# Fitting a minibinder to an MXAN-0049 domain protein

The target's only tryptophan sits in a loop at the binding site, offering a broad aromatic surface for a partner to lean on. That target is the immunity MXAN-0049 protein domain-containing protein of Rhodopirellula maiorica, and its partner here is a minibinder of 66 residues. All the structures and binding effects below are predicted by computer, and none is measured.

Target sequence: MPVISRRLRDFLTQLECKFESFELETSQLVGDESFYFVNLLESLDCFDRQSSMFVERGGFATSISKLRLANIDHKIEPPVYRISKTIPALTAVSDVSSTSIIEQGFTGFSLVKPENWRNPALIT

Starting binder: QTLPGEKGVVVYTPEQTRKIVDGMAQILNEVEGDPSKLSKYFRDEEMTEEDQATFRYKFRVYEANQ

Predicted starting complex, target first:
């Protein structure tokens, strides 16, 4: 979620996500909406190297053809967070928060199950 | 796709991806002109080297896909 609407940023605040945001210049973006650069401050090392299929390069999981995530203790899982050391960079939404996010009806993205995620770089 | 109450991975539309690339390009141009502004967007004390590398890598990937 590196560039988002004001409505989505305000909703992340309501979810108590840990993030920083900075308003972008609207001259570069069409319309009357404010957009924000967002830096999610929480990242989890939940990419399951044992069950995923990928190519490792420079400590990162690249060319991911099968994405699997490790189980995360609900007590420590943030509402929205980054998955550490993947290419492409991935953002995850917890099971607890996914209902609230889907109900808001945001456009511009969808949530997919990790096992259904398709790497756009590998689509043939 | 993800049902309510299930963990999800975010997938952006092409339109949102273009907005992301444009926004990241704006930031990168600002920092290139004045590197001291990097700390405005990334707090060095709270950011790992991985976080900074992830930002720069995302920009390259999004730029290449324009």
């Amino acid at each position: 979620m590196p560039v988002i609407s004001r409505r989505l940023r305000d909703f992340l605040t309501q979810l108590e996500c840990k993030f920083e945001s900075f308003e972008l210049e609207t001259s570069q973006l069409v319309g009357d909406e404010s957009f924000y650069f967002v830096n999610l401050l929480e990242s989890l090392d939940c990419f399951d190297r044992q069950s995923s299929m990928f190519v490792e390069r420079g400590g990162f999981a690249t060319s991911i053809s099968k994405l699997r995530l490790a189980n995360i203790d609900h007590k420590i899982e943030p509402p929205v967070y980054r998955i550490s050391k993947t290419i492409p960079a991935l953002t995850a939404v917890s099971d607890v928060s996914s209902t609230s996010i889907i109900e808001q009806g945001f456009t511009g993205f969808s949530l997919v199950k990790p096992e259904n995620w398709r790497n756009p770089a590998l689509i043939t | 796709q993800t049902l309510p109450g299930e963990k999800g991975v975010v997938v952006y539309t092409p339109e949102q991806t273009r907005k992301i690339v444009d926004g990241m390009a704006q930031i990168l141009n600002e920092v290139e002109g004045d590197p001291s502004k990097l700390s405005k967007y990334f707090r060095d004390e709270e950011m790992t080297e991985e976080d900074q590398a992830t930002f720069r890598y995302k920009f390259r990937v999004y730029e290449a896909n324009q």

The binder's strand, residues 8 to 12, hydrogen bonds to the target's backbone at T91, V93, S110 and V112, while its three helices reach around the target's P2, F22, F37 and I87. Each mutant is made from the working design, the best so far, and compared with it. Edits always refer to the binder.

## 1. I20M/F55R

What happens when I20M/F55R replaces two hydrophobic helix residues? Predicted affinity falls. The binder's I20 rests on the target's P2 and V3, and its F55 on the target's F37. The mutant has no reliable pose, but a flexible methionine and a charged arginine may suit these nonpolar surfaces less well.

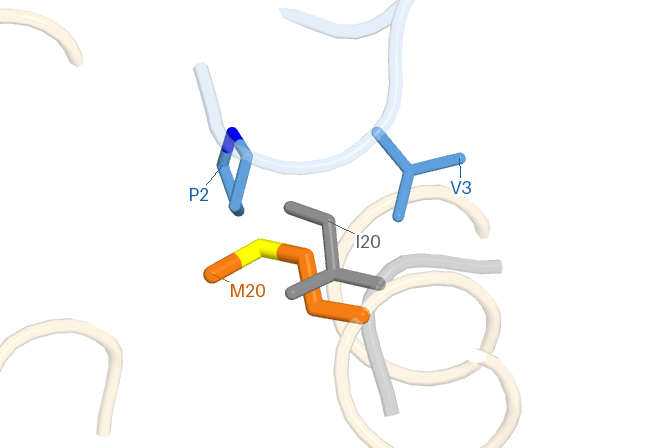
I20M beside the target's P2 and V3, with the old side chain gray, the new one orange and target residues blue. Only one of the repeated predictions is pictured each time, with dashes for its possible hydrogen bonds; the discussion ignores those that don't recur across predictions.

## 2. Q1M/K7P/E50L

How does the binder respond to Q1M/K7P/E50L? Predicted affinity drops sharply, and the model cannot place the mutant with confidence. The binder's Q1 and E50 only graze the target, whereas K7 forms a salt bridge with the target's E77. Proline cannot make that bridge and might distort the entry to the strand.

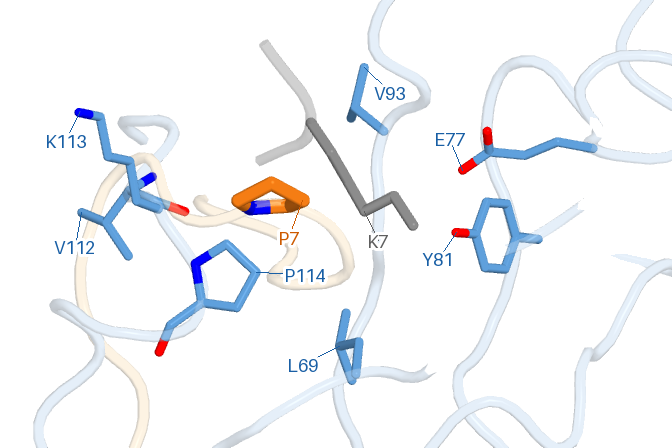
K7P laid onto the earlier design's pose, near the target's E77, Y81 and V93.

## 3. Q26W/K40M/Y57F

What comes of three less polar side chains, Q26W/K40M/Y57F? Predicted affinity decreases. In the working design, Q26 skims the target's L24, E25 and Q28, K40 lies on the target's F22, and Y57 on its I87. With no dependable pose for the mutant, the cause stays open.

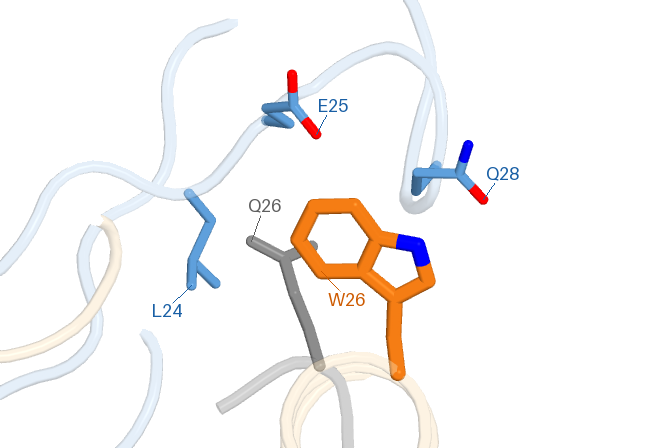
Q26W near the target's L24, E25 and Q28.

## 4. T2I/K40E

Does T2I/K40E alter the fit? Predicted affinity holds about steady. The binder's I2 loses threonine's hydrogen bonds to the target's V112 and K113 backbone, but keeps the backbone bond to L111 and adds packing on I102 and K113. The binder's E40 leaves the target's F22. These changes may be minor or may cancel, and the starting design stays.

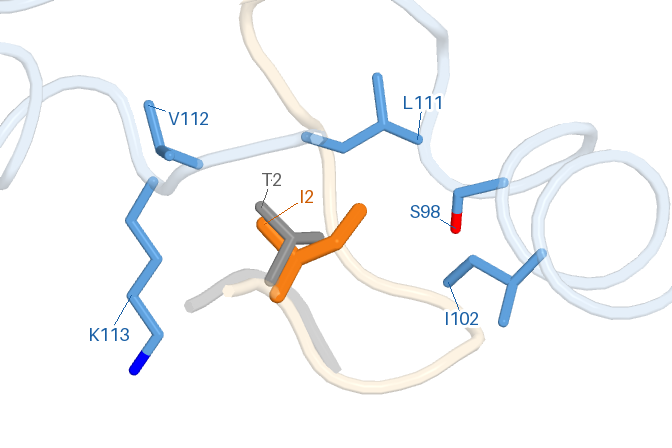
T2I among the target's I102, L111, V112 and K113.

## 5. V9L/Q26H

What does V9L/Q26H do? It leaves predicted affinity essentially unchanged. Like valine, the binder's L9 bonds to the target's V112 backbone and rests on P114 and the tryptophan, W117, and it also reaches A92. The binder's H26 gives up only a glancing contact. Position 9 seems to have room for another carbon, but neither edit is kept.

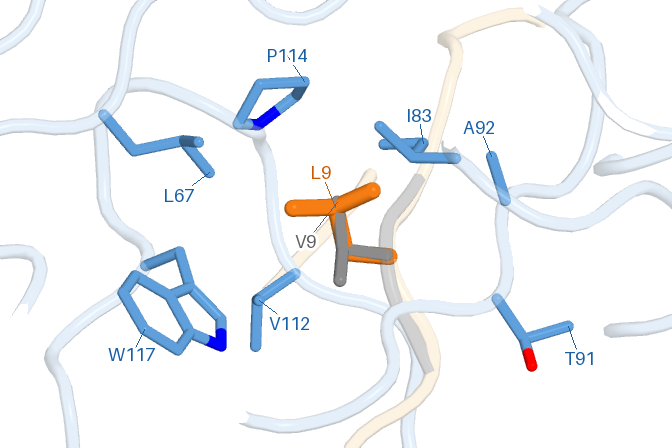
V9L beside the target's A92, V112, P114 and W117.

## 6. V9R/D22I/R43D

How does rearranging charges with V9R/D22I/R43D play out? Predicted affinity falls steeply, with no trustworthy pose. Arginine brings a charge to the position facing the target's nonpolar P114 and W117, while aspartate turns a salt bridge with the target's E20 into a likely repulsion. Either could hurt. The binder's D22 had merely brushed the target's L29.

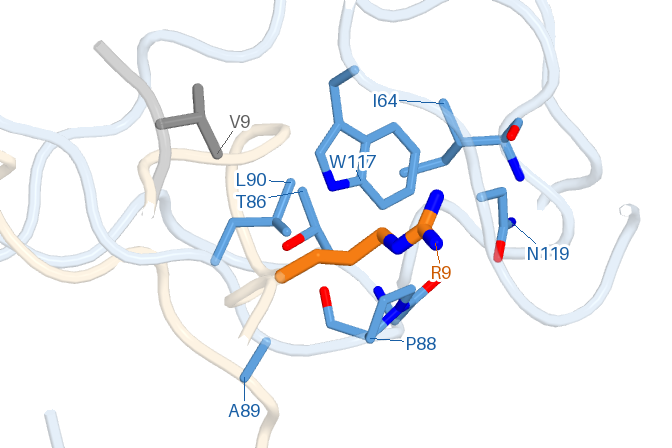
V9R laid onto the earlier design's pose, with the target's L90, W117 and N119.

## 7. Q1N/K19I/D22E

What follows from Q1N/K19I/D22E? Predicted affinity rises. The binder's K19 touched the target's F35, and I19 covers both F35 and V30. The longer E22 now reaches the target's L29, while N1 remains peripheral. Isoleucine plausibly suits this hydrophobic patch better than lysine, though no edit is tested alone. All three enter the working design.

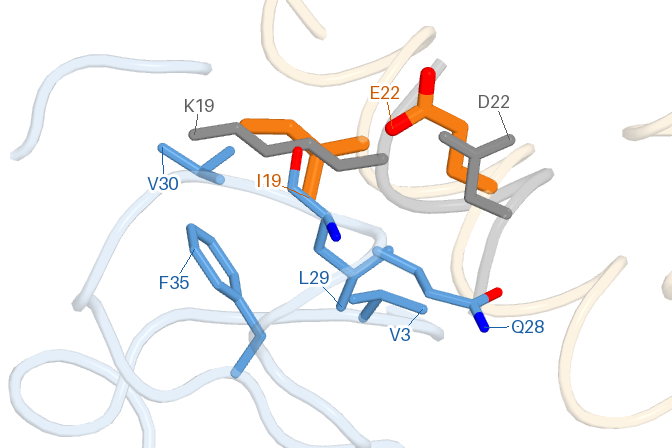
K19I and D22E near the target's L29, V30 and F35.

## 8. V10K/I19F/G23A

What is the effect of V10K/I19F/G23A? A large decrease in predicted affinity follows, and the pose becomes uncertain. The binder's V10 sits against the target's T91 and F109, where a lysine's charge could be hard to accommodate. Extra bulk at I19, facing the target's V30 and F35, or at G23, near its L24, might also interfere.

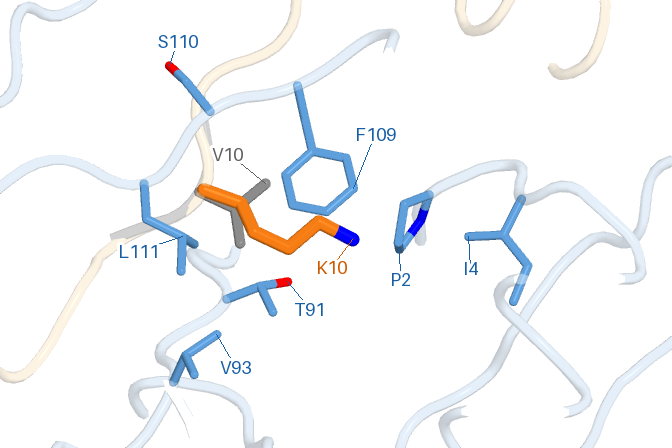
V10K among the target's T91, V93, F109 and L111.

## 9. E6K/M24P/F55V

Where does E6K/M24P/F55V lead? Predicted affinity falls a long way, and no convincing pose emerges. Lysine replaces the acid that paired with the target's K113. Proline, lacking a backbone NH, may break the helix where M24 met the target's P2. Valine offers less surface than F55 to the target's F37. Any of these could contribute.

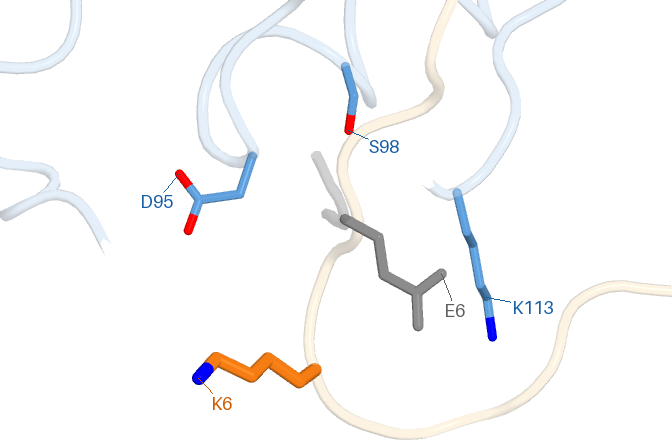
E6K laid onto the earlier design's pose, near the target's D95, S98 and K113.

## 10. E6D/T13F

What changes with E6D/T13F? Predicted affinity decreases. The binder's D6 preserves both the backbone bond to the target's S98 and the salt bridge to K113. F13 spreads over the target's T107 to S110 and keeps its backbone bond to G108, but loses threonine's side-chain bond there. That hydroxyl may be worth more than the added packing.

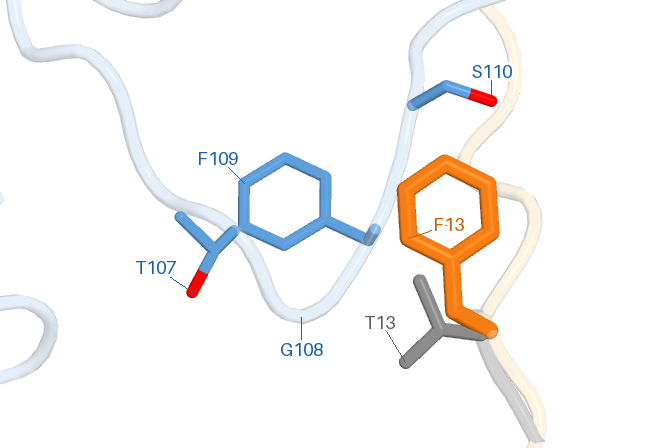
T13F alongside the target's T107, G108, F109 and S110.

## 11. E50H/K58F

What happens when E50H/K58F removes two charges from the third helix? Predicted affinity increases greatly. The binder's E50 touched the target's F60 and S84 and bonded to the K85 backbone; H50 touches F60 and I87 and bonds to the T86 backbone. F58 meets the target's P2 as lysine did, but aromatic rings stack well on proline.

The binder's Y57 and V61 also gain contact with the target's P120, so the whole helix may sit better. Both edits are carried forward.

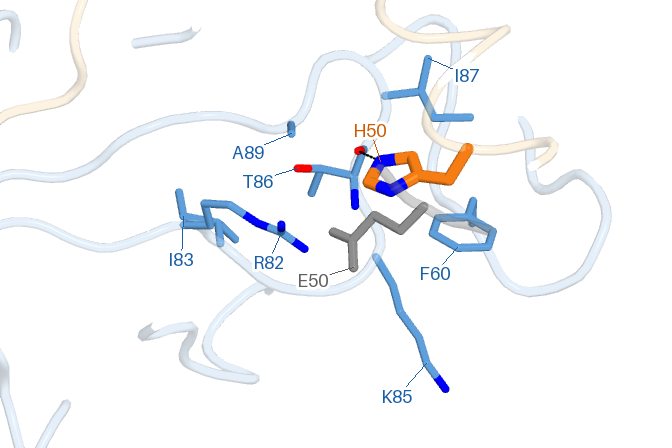
E50H near the target's F60, K85, T86 and I87.

## 12. I27T/F58W

How does the binder take I27T/F58W? Predicted affinity plunges. I27 fitted against the target's L24 and F37, which the smaller, polar threonine hardly reaches. Despite its size, W58 only skims the target's P2, and the binder's Y57 leaves the target's P120. Both positions seem sensitive to shape.

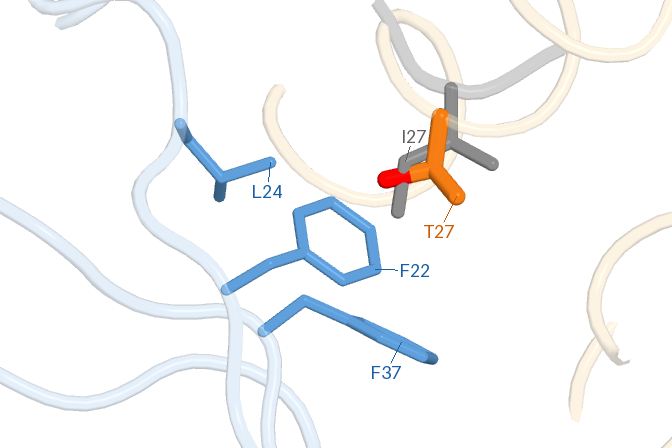
I27T facing the target's F22, L24 and F37.

## 13. V11I/Y12S/A53V

What does V11I/Y12S/A53V bring? It brings a steep fall in predicted affinity. The binder's I11 keeps valine's contacts and adds the target's W117, but S12 loses tyrosine's packing and hydrogen bond with the target's M1. V53 touches the target's F60 in place of I87. The missing tyrosine is a likely culprit, although the third helix loses contacts too.

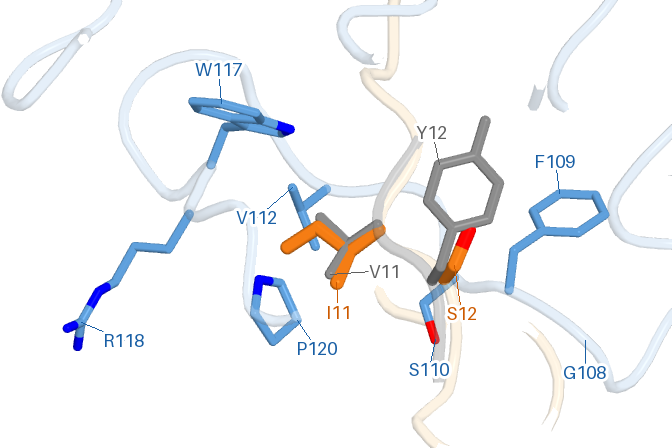
V11I and Y12S near the target's G108, F109, S110, V112 and W117.

## 14. T48Y/D51N

Can T48Y/D51N matter, when neither position holds a steady target contact? Yes, predicted affinity increases. The binder's Y48 still makes none, but N51 settles on the target's F37 and hydrogen bonds to N39. A neutral amide is probably easier than a carboxylate to bury beside a ring. The binder's M24 and F42 also gain F37, while Y41 leaves it and H50 loses the target's F60 and T86. Both edits are kept, their separate effects unknown.

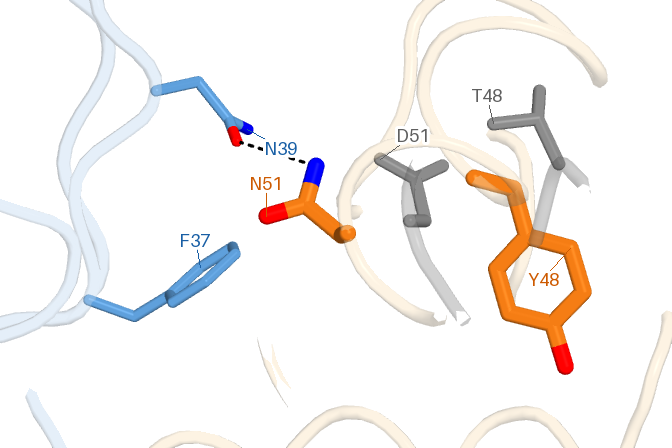
D51N and T48Y, shown with the target's F37 and N39.

## 15. Q26H/R43Y

What results from Q26H/R43Y? Predicted affinity falls. By now the binder's Q26 lies on the target's L24 and E25 and bonds to the E25 backbone, all of which histidine gives up. This may be why an edit tolerated in mutant 5 could matter here. Tyrosine also forfeits R43's salt bridge to the target's E20 and its contact with L41.

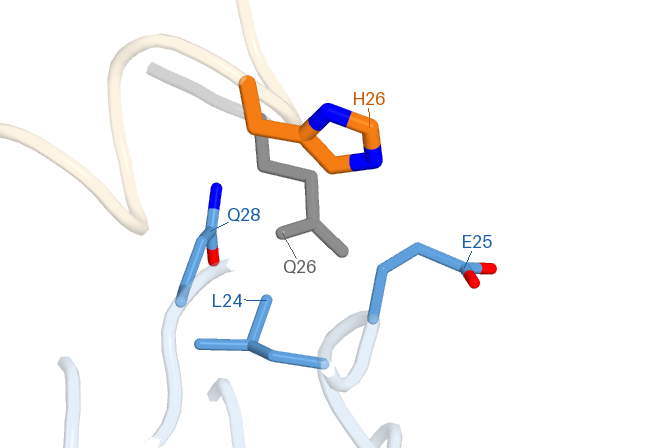
Q26H near the target's L24, E25 and Q28.

## 16. E22D/R43K

Does anything shift under the charge-preserving E22D/R43K? Predicted affinity hardly moves. Either acid at 22 just grazes the target's Q28 and L29, and the binder's K43 lets go of the target's E20 and L41. The salt bridge thus looks dispensable, at least when the positive charge remains. The working design is unchanged.

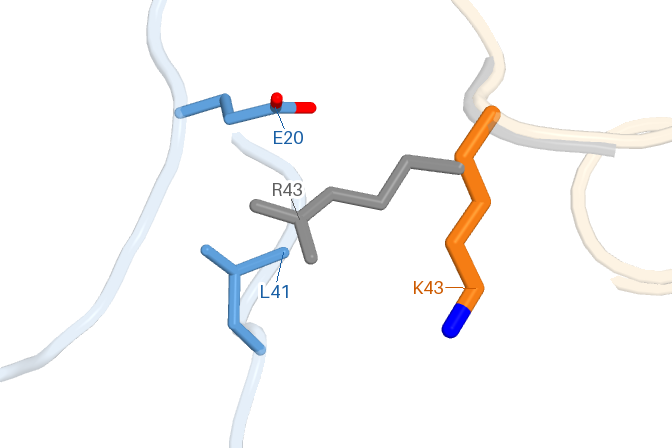
R43K with the target's E20 and L41.

## 17. I20Y/A64Y

What do the two tyrosines of I20Y/A64Y do? Predicted affinity decreases sharply. The binder's Y20 retains the target's P2 and V3 and adds F37, and Y64 reaches the target's I123. However, the binder's M24 comes off the target's P2, and Q26 loses L24 and its bond to E25. The large ring at 20 may push the first helix out of place.

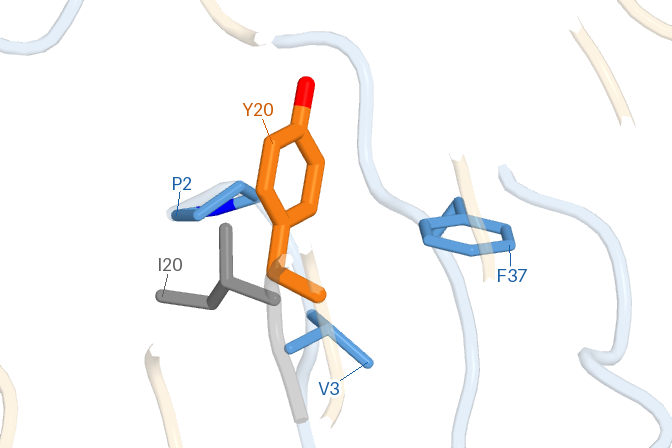
I20Y against the target's P2, V3 and F37.

## 18. V10F/Y12L/I27P

How does V10F/Y12L/I27P compare? Predicted affinity falls heavily. The binder's F10 adds the target's M1, V93 and L111 to valine's contacts, while L12 still touches M1 but cannot bond to its backbone. P27 trades the target's L24 for F22, and neighboring Q26 also loses L24. Proline may deform the helix, and the ring at 10 could crowd the strand.

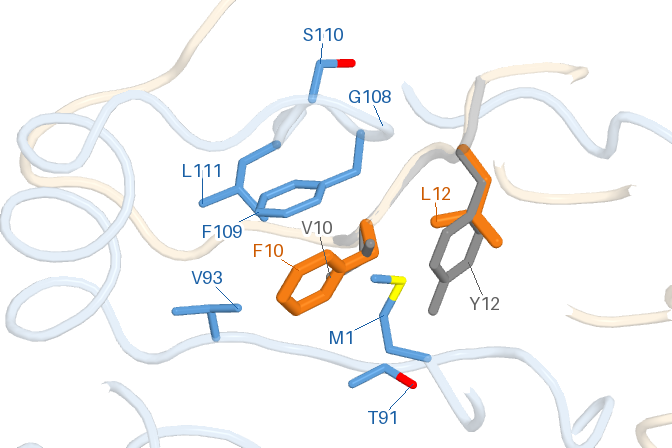
V10F and Y12L among the target's M1, T91, V93, F109 and L111.

## 19. K7E/Q16Y/I27G

What is the effect of K7E/Q16Y/I27G? Predicted affinity decreases. The binder's E7 gains a hydrogen bond to the target's H74 but faces E77 with a like charge, where lysine made a salt bridge. Y16 keeps glutamine's contacts and adds the target's F109. G27 leaves the target's L24 and F37 almost uncovered. Repulsion and lost packing are both plausible causes.

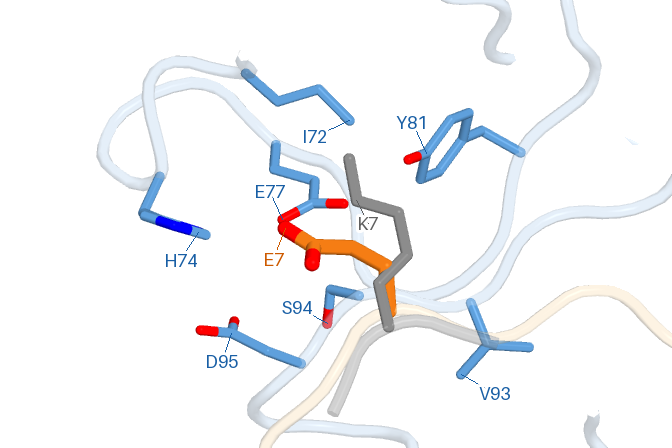
K7E near the target's H74, E77, S94 and D95.

## What the target wants

The best design overall is mutant 14, which carries Q1N/K19I/D22E/T48Y/E50H/D51N/K58F. Its interface is modelled with confidence, and its predicted affinity is far above that of the start.

Final binder: NTLPGEKGVVVYTPEQTRIIVEGMAQILNEVEGDPSKLSKYFRDEEMYEHNQATFRYFFRVYEANQ

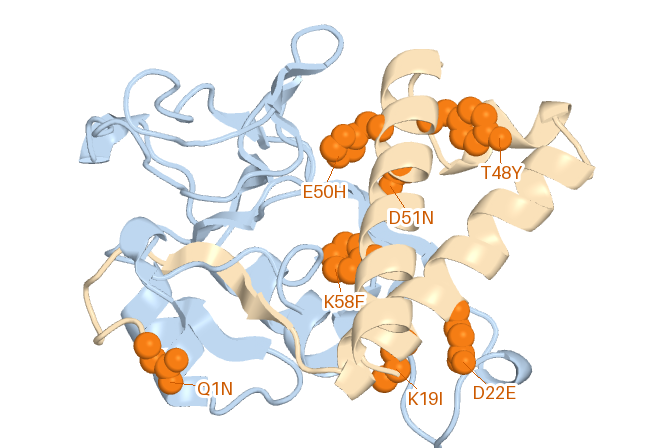
The final complex, with the target pale blue, the binder pale orange and side chains that differ from the start as orange spheres.

Because the edits come in groups, preferences at single positions are inferences. The predictions favor a strand paired with the target's backbone, with valine or leucine at 9 against the target's W117 and valine at 10 against its F109. Beside these, the binder's Y12 and T13 supply hydrogen bonds to the target's M1 and G108 backbone. An acid at 6 and lysine at 7 complement the target's K113 and E77.

In the first helix, they favor isoleucine at 19, 20 and 27 to cover the target's F35, P2, V3, L24 and F37, with glutamine at 26 bonding to the target's E25. In the third helix, they favor trading charges for side chains that can be neutral: histidine at 50, asparagine at 51 by the target's F37 and N39, and phenylalanine at 58 on its P2, with the binder's Y57 lying on the target's P120.

They weigh against charges on the strand's packing positions, like charges across the interface, prolines in the first helix, a smaller residue at 12 or 27, and larger rings at 10, 20 or 58, even where those rings touch more of the target.